# A minibinder against a Myxococcota thioesterase domain-containing protein

The starting design was a 90-residue minibinder that laid strands 4 and 5 against helices of its target, a thioesterase domain-containing protein from Myxococcota. None of these binders was made or tested; all structures and binding effects were computed.

Target sequence: MVRRMSQDHAALLNGMQKGWDAAMGIRYLRATLDELEAEIVVSDIHHQQYGLVHGGVYAGWIETLCSAGAAMNAMAKGQSGAVGLENATSFLKAVREGTLRAIARPLTRGRRTQVWEAEIRDGAGALVAQGKVRLMNLERGEKAGGAEVSP

Starting design: MDDRDLPVSVDVEHAGQSVTVELDPTYDADDPNPADLKKGQKKLPKGGYVVVVRLFFVGGTFYLMVSAYNENDDDAPRDLFLMYAFTVAR

Predicted complex (target, then binder):
């Protein structure tokens, strides 16, 4: 008999985290098929040369959240995962320190593609960055840029 | 890993219907990082629902995902998405 644990998959995503995402210190707080929430505690690894959080951190973090949400949805439909096709991120407020909070939600979850949006806010709730990511769902054995993708 | 101790099928009830989903190994020797250990899916008799079952191993824990989607409505609300965690006694 299978025993139910939780509808929140944040622990799974945190446990699977590797590479750039792990290096940036992304910590999932809540993750469902319909919404992901995560945080970063800003440190010197996030800074650009003037001591502001690098715009690439925001764009990369938004890519990570949207890709994770899309991958979970694709896997729930028997697909292998999802890969990004386009990331359009706007940088709205300079940040030097503190804890940043991000939320991602789907706009469309189609058979072949998904569009997700995400927002990043500071500790005062001010909008720091926002973006949309278009992703392609992958079938078993399909490749992304010549490599086979697995969740 | 000795898969004799892992589930070979899962019984799923959804939308007033029941199916048994057989799980097949998904390991690909040409893929050094396979996503699933086992996977299966099966259509329910009525309503256009497809039940998906996947088995993972992450961080010393087995995870069983059970979901259903409607093949006729990609954005239909998901009525079923469950995650179970378990260990296998050895």
């Amino acid at each position: 008999m299978v025993r139910r644990m939780s509808q929140d998959h944040a622990a799974l995503l945190n446990g699977m985290q590797k590479g750039w995402d792990a290096a940036m210190g992304i910590r999932y707080l809540r993750a469902t098929l319909d919404e992901l929430e995560a945080e970063i505690v800003v440190s010197d690894i996030h800074h650009q040369q003037y001591g502001l959080v690098h715009g690439g951190v925001y764009a990369g973090w938004i890519e990570t959240l949207c890709s994770a949400g899309a991958a979970m949805n694709a896997m729930a439909k028997g697909q292998s995962g999802a890969v990004g096709l386009e990331n359009a991120t706007s940088f709205l407020k300079a940040v030097r320190e503190g804890t940043l909070r991000a939320i991602a939600r789907p706009l469309t979850r189609g058979r072949r593609t998904q569009v997700w949006e995400a927002e990043i806010r500071d500790g005062a709730g001010a909008l720091v960055a926002q973006g949309k990511v278009r992703l392609m769902n992958l079938e078993r054995g399909e490749k992304a840029g010549g490599a086979e993708v697995s969740p | 890993m000795d898969d004799r101790d892992l589930p070979v099928s899962v019984d799923v009830e959804h939308a007033g219907q029941s199916v048994t989903v057989e799980l097949d190994p998904t390991y690909d020797a040409d893929d050094p990082n396979p996503a699933d250990l086992k996977k299966g899916q099966k259509k329910l008799p009525k309503g256009g629902y497809v039940v998906v079952v996947r088995l993972f191993f992450v961080g010393g824990t087995f995870y069983l995902m059970v979901s259903a989607y409607n093949e006729n409505d990609d954005d239909a609300p998901r009525d079923l998405f469950l995650m179970y965690a378990f260990t296998v006694a050895r």

On those strands, binder V58 and Y63 covered target L12, while binder V52, F56, M65 and Y69 lay along target M75 to G78, where a helix ended. Binder R54 hydrogen-bonded to the backbone of target M75 and Q79, and binder S67 to that of target A76. Beyond strand 5, a long binder loop passed target R111 and L33, then ran alongside the target's N-terminal segment.

Each trial made one or more substitutions in the working design, the best binder up to that point.

## 1. Y84E

With Y84E, the binder ended up binding worse in the prediction. Binder Y84 had rested against target V2, R3 and R4, and the variant could not be placed reliably. Glutamate might seem a natural partner for the arginines, but the broad tyrosine ring probably offered packing that the charge could not replace. Y84 was kept.

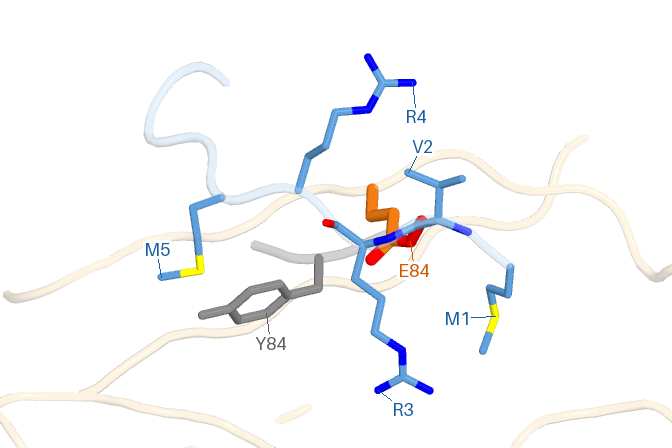
Y84E beside target M1 to M5, with the old side chain in gray, the new one in orange and target residues in blue. These views use one predicted model apiece and draw its polar contacts as dashes; a bond that most other predictions lack is treated as absent in the text.

## 2. R54N, F81N and L82N

Under R54N, F81N and L82N, predicted binding to the target was impaired. Binder R54 had bonded to the target backbone, F81 had touched target H9, L33 and A76, and L82 had leaned on target R4. No dependable pose emerged. Short, polar asparagine may have lacked the reach or surface for these roles, but the loss could not be assigned to one position. The set was dropped.

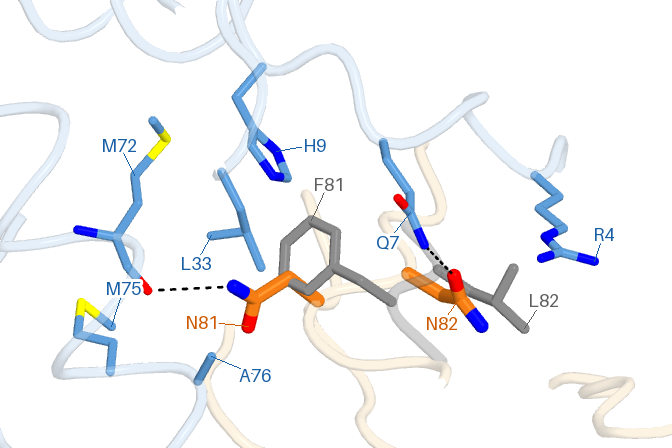
F81N and L82N near target R4, Q7, H9, L33 and A76.

## 3. D75L

The D75L mutant looked like a step backward in modelled binding. Binder D75 had only grazed target R109 and G110, and the variant's placement was uncertain, so the contacts did not explain the decline. The aspartate stayed.

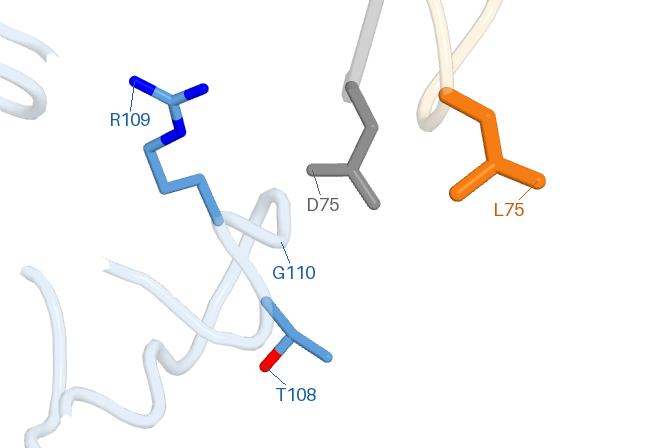
D75L laid onto the earlier design's pose, beside target T108, R109 and G110.

## 4. F81M

The calculation for F81M suggested poorer binding to the target. Binder F81 had sat among target H9, L33 and A76, and methionine gave no trustworthy arrangement. In this version of the loop, a flexible hydrophobic chain was apparently an inadequate stand-in for the rigid ring. The working design was unchanged.

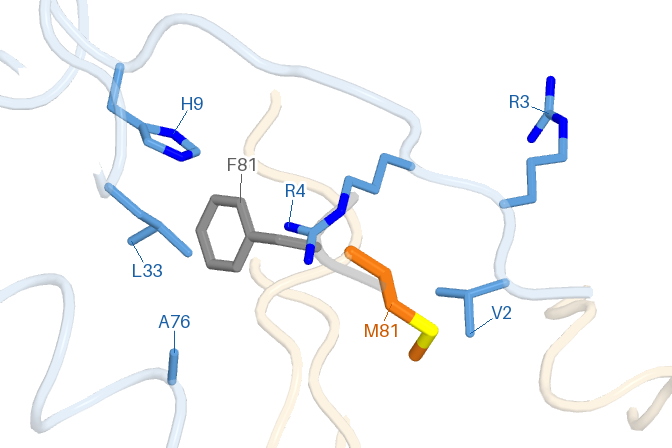
F81M with target V2 to R4, H9, L33 and A76.

## 5. M83I

For the M83I variant, the predicted affinity held steady. Like methionine, isoleucine lay against target H9 and made a backbone-to-backbone hydrogen bond with target M5, an interaction that requires no particular side chain. Elsewhere, the contacts of binder M65 with target A76, binder D74 with target K77 and binder R54 with the backbone of target M75 lapsed without evident cost. The substitution was not adopted.

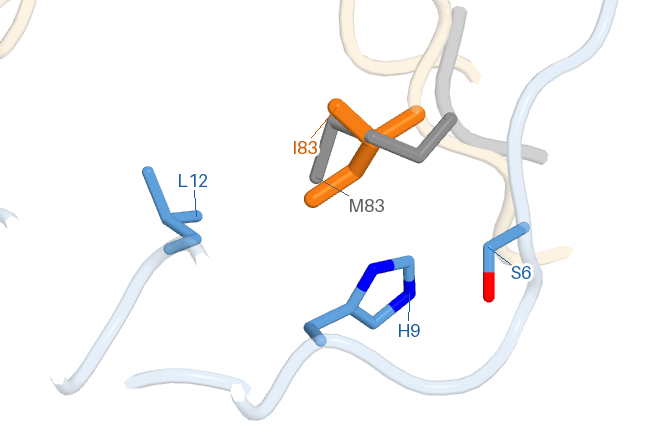
M83I beside target S6, H9 and L12.

## 6. R78E

As for R78E, the binder ended up with weaker computed binding. Binder R78 had lain against target L33, close to the positive charges of target K77 and R109. Reversing its charge might have been expected to help, yet no reliable complex resulted. The long arginine side chain may have mattered more for packing or loop shape than its repulsion cost. R78 remained.

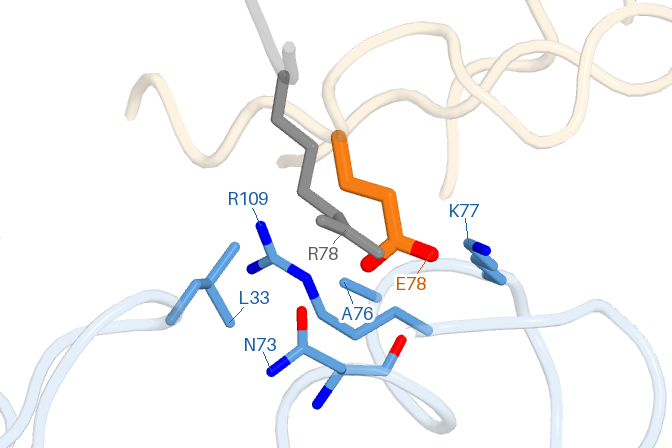
R78E laid onto the earlier design's pose, near target L33, K77 and R109.

## 7. D36E, Y63F and A85E

Under D36E, Y63F and A85E, predicted binding was greatly improved. Binder F63 retained the tyrosine's contact with target L12 and also reached target A11, a nonpolar patch that plausibly suited a ring without a hydroxyl. The glutamates were peripheral: position 36 went from brushing target M75 to brushing P151, and position 85 exchanged packing against target M5 for a light touch on V2 and R3.

New nonpolar contacts joined binder A35, F56 and F86 to target M16, L12 and M1, respectively, although binder D74 lost its salt bridge to target R111. Broader packing may have explained the gain, but no substitution could be credited alone. All three entered the working design.

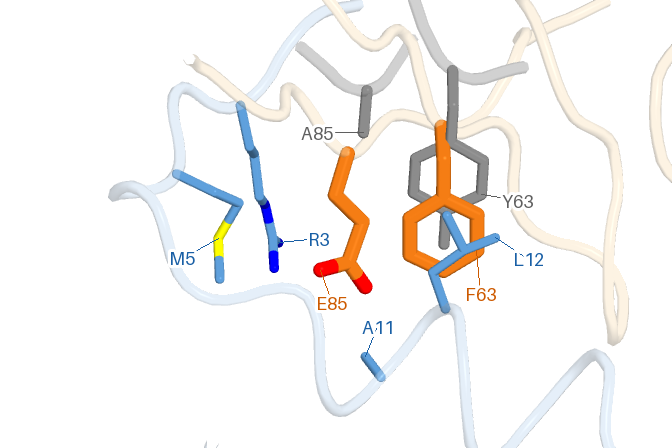
A85E and Y63F with target R3, M5, A11 and L12.

## 8. A76Q

The binder's A76Q mutant looked like a wash in predicted binding. The alanine had scarcely met target K77, and glutamine only skimmed target K77 and R109, while binder D74 lost a backbone hydrogen bond to target K77. There seemed to be room for a longer polar side chain, but little for it to grip. Alanine was retained.

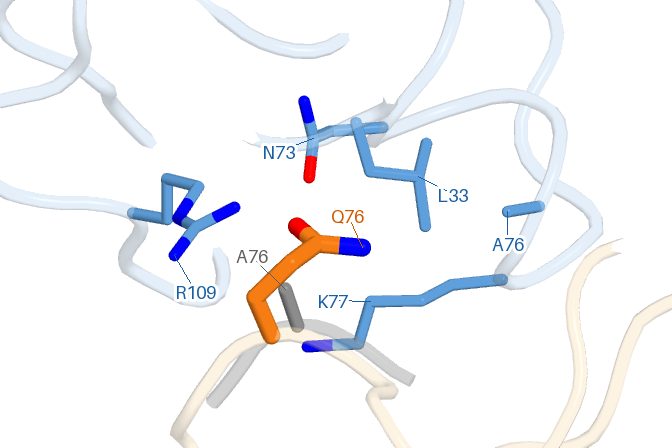
Binder A76Q near target L33, N73, A76, K77 and R109.

## 9. Y69D

Modelling Y69D suggested far poorer binding to the target. Binder Y69, on strand 5, had lain against target K77, and the variant found no convincing pose. A ring can cover the hydrocarbon stem of a lysine, which aspartate cannot do despite its complementary charge. Aspartate is also a poor strand former, and either effect could have contributed. Y69 was kept.

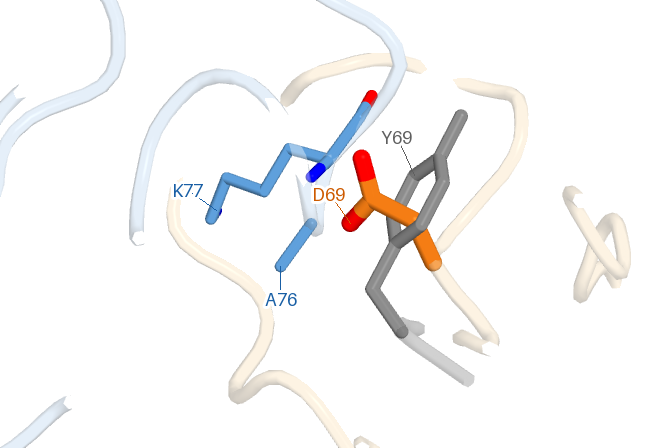
Y69D beside target A76 and K77.

## 10. A35I, E36M and E85I

For the variant with A35I, E36M and E85I, the computed affinity declined sharply. Binder A35 had fitted against target M16, whereas E36 had only glanced off target P151, and E85 off target V2 and R3. The new complex could not be modelled with confidence. Crowding at position 35 or exposed hydrophobic surface on the loops were possible causes that the trial could not separate. None of the substitutions was carried forward.

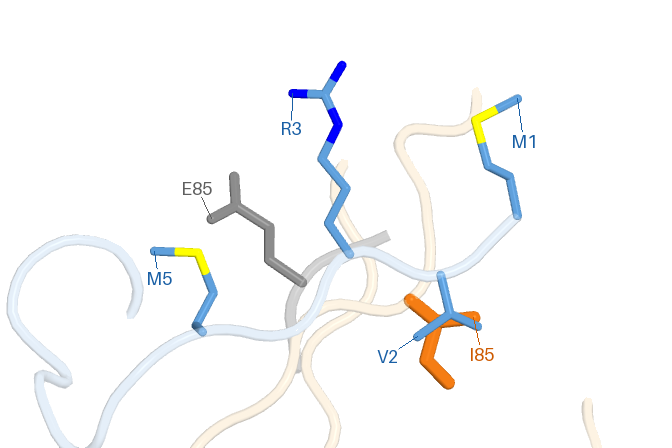
E85I laid onto the earlier design's pose, with target M1, V2, R3 and M5.

## 11. D75E

With D75E, the binder was predicted to bind about as well as before. The aspartate had made marginal contact with target K77 and R109, and glutamate grazed only R109. Binder K39 also ceased to lie near the like charge of target R140, without apparent benefit. Lengthening an acid at the rim seemed to add nothing, and D75 stayed.

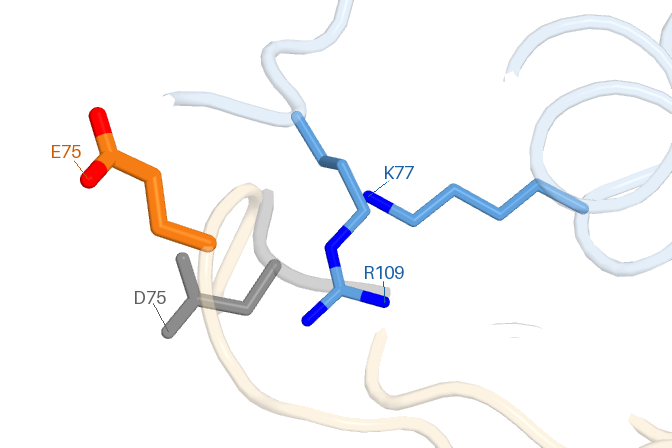
D75E beside target K77 and R109.

## 12. D75W

Under D75W, modelled binding was preserved. Despite its size, tryptophan merely brushed target R109, while binder D74 regained its salt bridge to target R111. Position 75 thus appeared to need neither a negative charge nor a small side chain here. The earlier decline with leucine, in a different background, could not be read as a general rule against hydrophobic residues. The working design did not change.

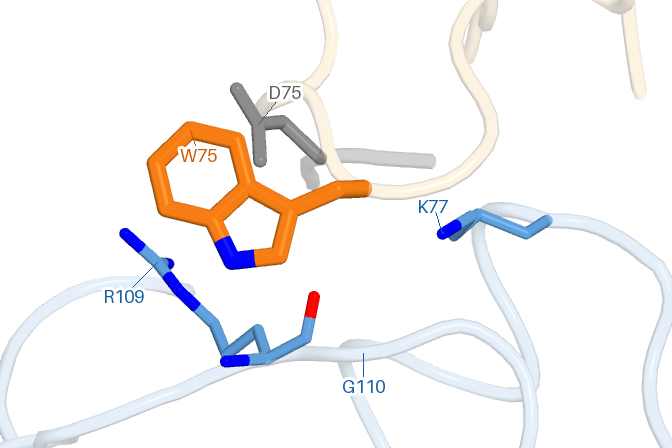
D75W beside target K77, R109 and G110.

## 13. G59K

The G59K mutant looked like an improvement in predicted binding. Binder G59, in the loop between strands 4 and 5, had made no consistent contact, whereas lysine lay against target G15. A glycine leaves an open spot on a helix surface, and the lysine's stem may have covered it; no salt bridge appeared. Binder V52 also gained contact with target A76, and binder F81 with target M72. G59K joined the working design.

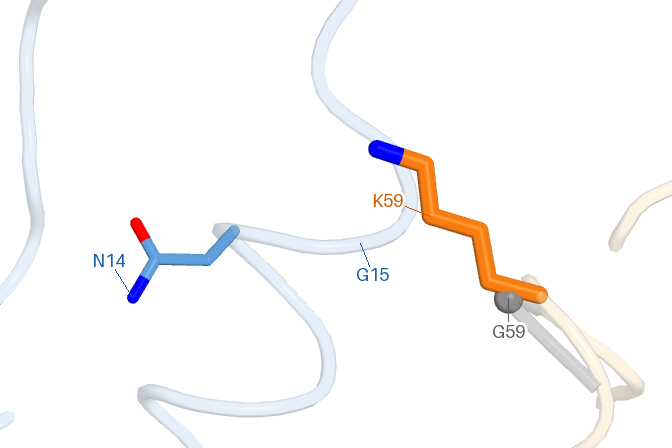
G59K beside target N14 and G15.

## 14. K39F, F81S and L82W

The calculation for K39F, F81S and L82W suggested better binding to the target. On strand 3, binder K39 had been close to the like-charged target R140, and phenylalanine replaced that encounter with packing against target G78 and R140. Binder F81 had contacted target Q7, H9, L33, M72 and A76; serine instead made a backbone-to-backbone hydrogen bond with target S6. Binder L82 had rested on target M5, but tryptophan only skimmed target R4, M5 and Q7.

Neighboring contacts were redistributed. Binder P77 reached target A76, and binder D79 packed against and hydrogen-bonded to target Q7. Binder M83 released target S6 and L12, and binder A35 left target M16. The new loop contacts or F39 may have offset the loss of the ring at position 81, which had been costly with methionine alone. The three substitutions were carried forward together, their separate contributions unknown.

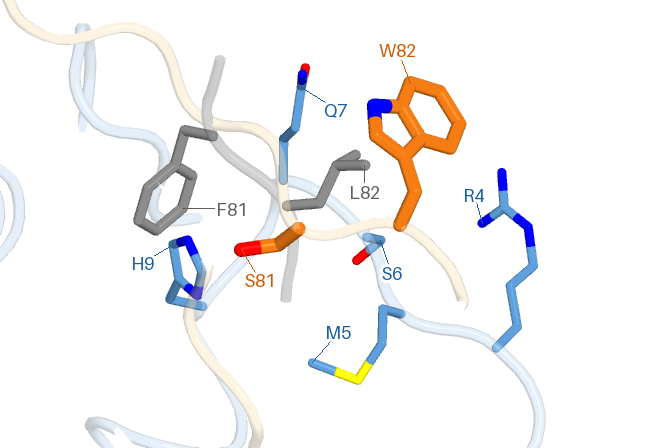
F81S and L82W, with the old binder laid onto the new pose, beside target R4 to Q7 and H9.

## 15. F56Y, V58L and F63H

For the variant with F56Y, V58L and F63H, the predicted affinity fell steeply. Binder position 56 kept target L12 but lost P151, position 58 added target L12 to G15 and M16, and position 63 still met target A11 and L12. Binder W82 gained target M5, and binder D75 lost its backbone hydrogen bond to target K77.

These modest changes did not account for so large a decline. Polar ring atoms against a nonpolar helix face, or crowding by leucine, may have been responsible. The set was rejected.

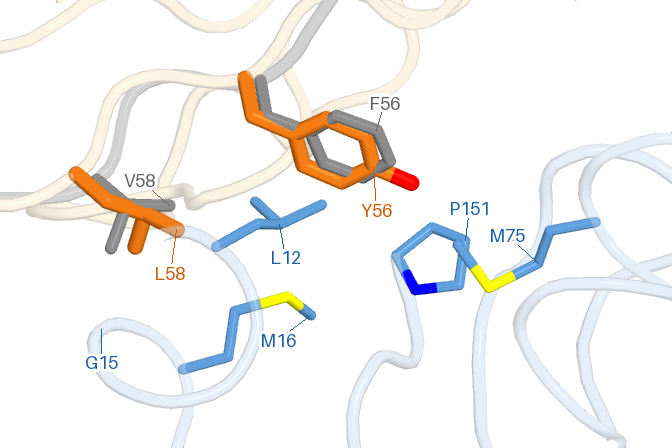
V58L and F56Y with target L12, G15, M16, M75 and P151.

## 16. E36R, R54E and D75Q

As for E36R, R54E and D75Q, the binder ended up binding far worse in the model. Binder E54 formed a salt bridge with target R140, but gave up the arginine's packing against target M75 and its bonds to the backbone of M75 and Q79. Binder position 36, formerly just touching target P151, now lay against target M75 and S80 and bonded to the S80 backbone, bringing a like charge near R140. Binder Q75 lost the backbone bond to target K77 and only grazed R109 and G110.

The pose shifted. Binder A35 and F56 gained packing, while binder P77 came away from target L33 and A76. The salt bridge was plausibly a poor exchange for the arginine's hold on the helix end, although R54E was never tried alone. The working design stood.

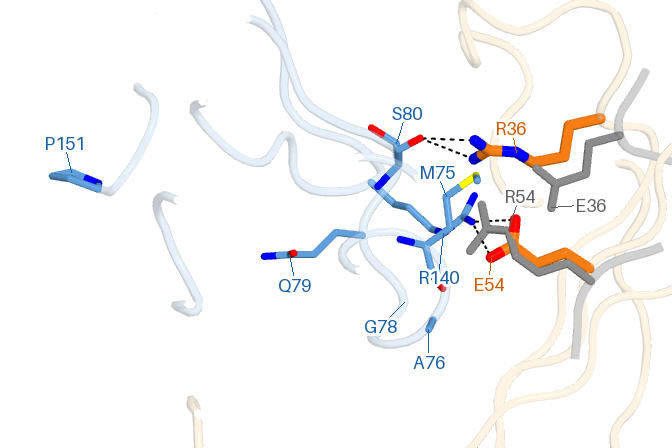
R54E and E36R near target M75, Q79, S80, R140 and P151.

## 17. T26D, F39Q and S67M

Under T26D, F39Q and S67M, predicted binding was severely impaired. Binder D26 turned a faint contact with target R140 into a salt bridge, and binder Q39 kept target R140 but lost G78. Binder M67 spread across target H9, L33 and A76, forfeiting the serine's hydrogen bond to the A76 backbone.

The binder shifted, parting its V52 from target A76 and K77 and bringing its R78 near the like charges of target K77 and R109. Methionine may have acted as a wedge, though the other substitutions could have shared the blame. All were discarded.

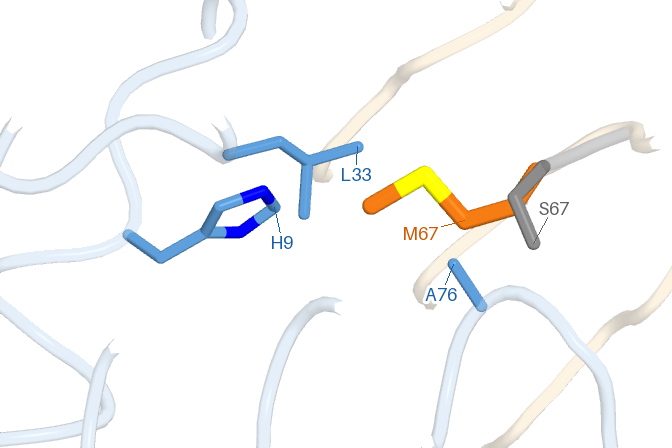
S67M beside target H9, L33 and A76.

## The final design and the target's preferences

The best design was that of trial 14, carrying D36E, K39F, G59K, Y63F, F81S, L82W and A85E. It was predicted to bind far better than the start, with a confidently modelled interface.

Final design: MDDRDLPVSVDVEHAGQSVTVELDPTYDADDPNPAELKFGQKKLPKGGYVVVVRLFFVKGTFFLMVSAYNENDDDAPRDLSWMYEFTVAR

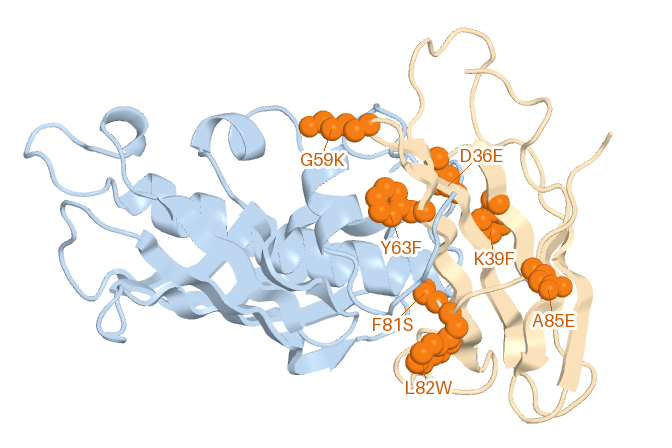
The whole final complex, with the target in pale blue, the binder in pale orange and side chains that differ from the start as orange spheres.

Over the target helix from A11 to M16, the predictions favored nonpolar binder residues F56, V58 and F63, flanked by the long side chain of K59. Around target M75 to Q79, they favored binder R54 and a small S67 for hydrogen bonds to the backbone, with V52, M65, Y69 and F39 supplying packing. In the long binder loop, P77 lay against target L33 and the helix end, while D79 and the backbone of S81 held target Q7 and S6. Several of these preferences rested on grouped substitutions or on contacts alone. Binder positions 75, 76 and 83 tolerated some changes without gain.

The predictions argued against replacing packed side chains with acids merely because a target lysine or arginine was near, as at binder positions 69, 78 and 84. They also disfavored combinations that added polarity or bulk to the central strands. What they favored on this target was close nonpolar packing, held in place by hydrogen bonds to its exposed backbone.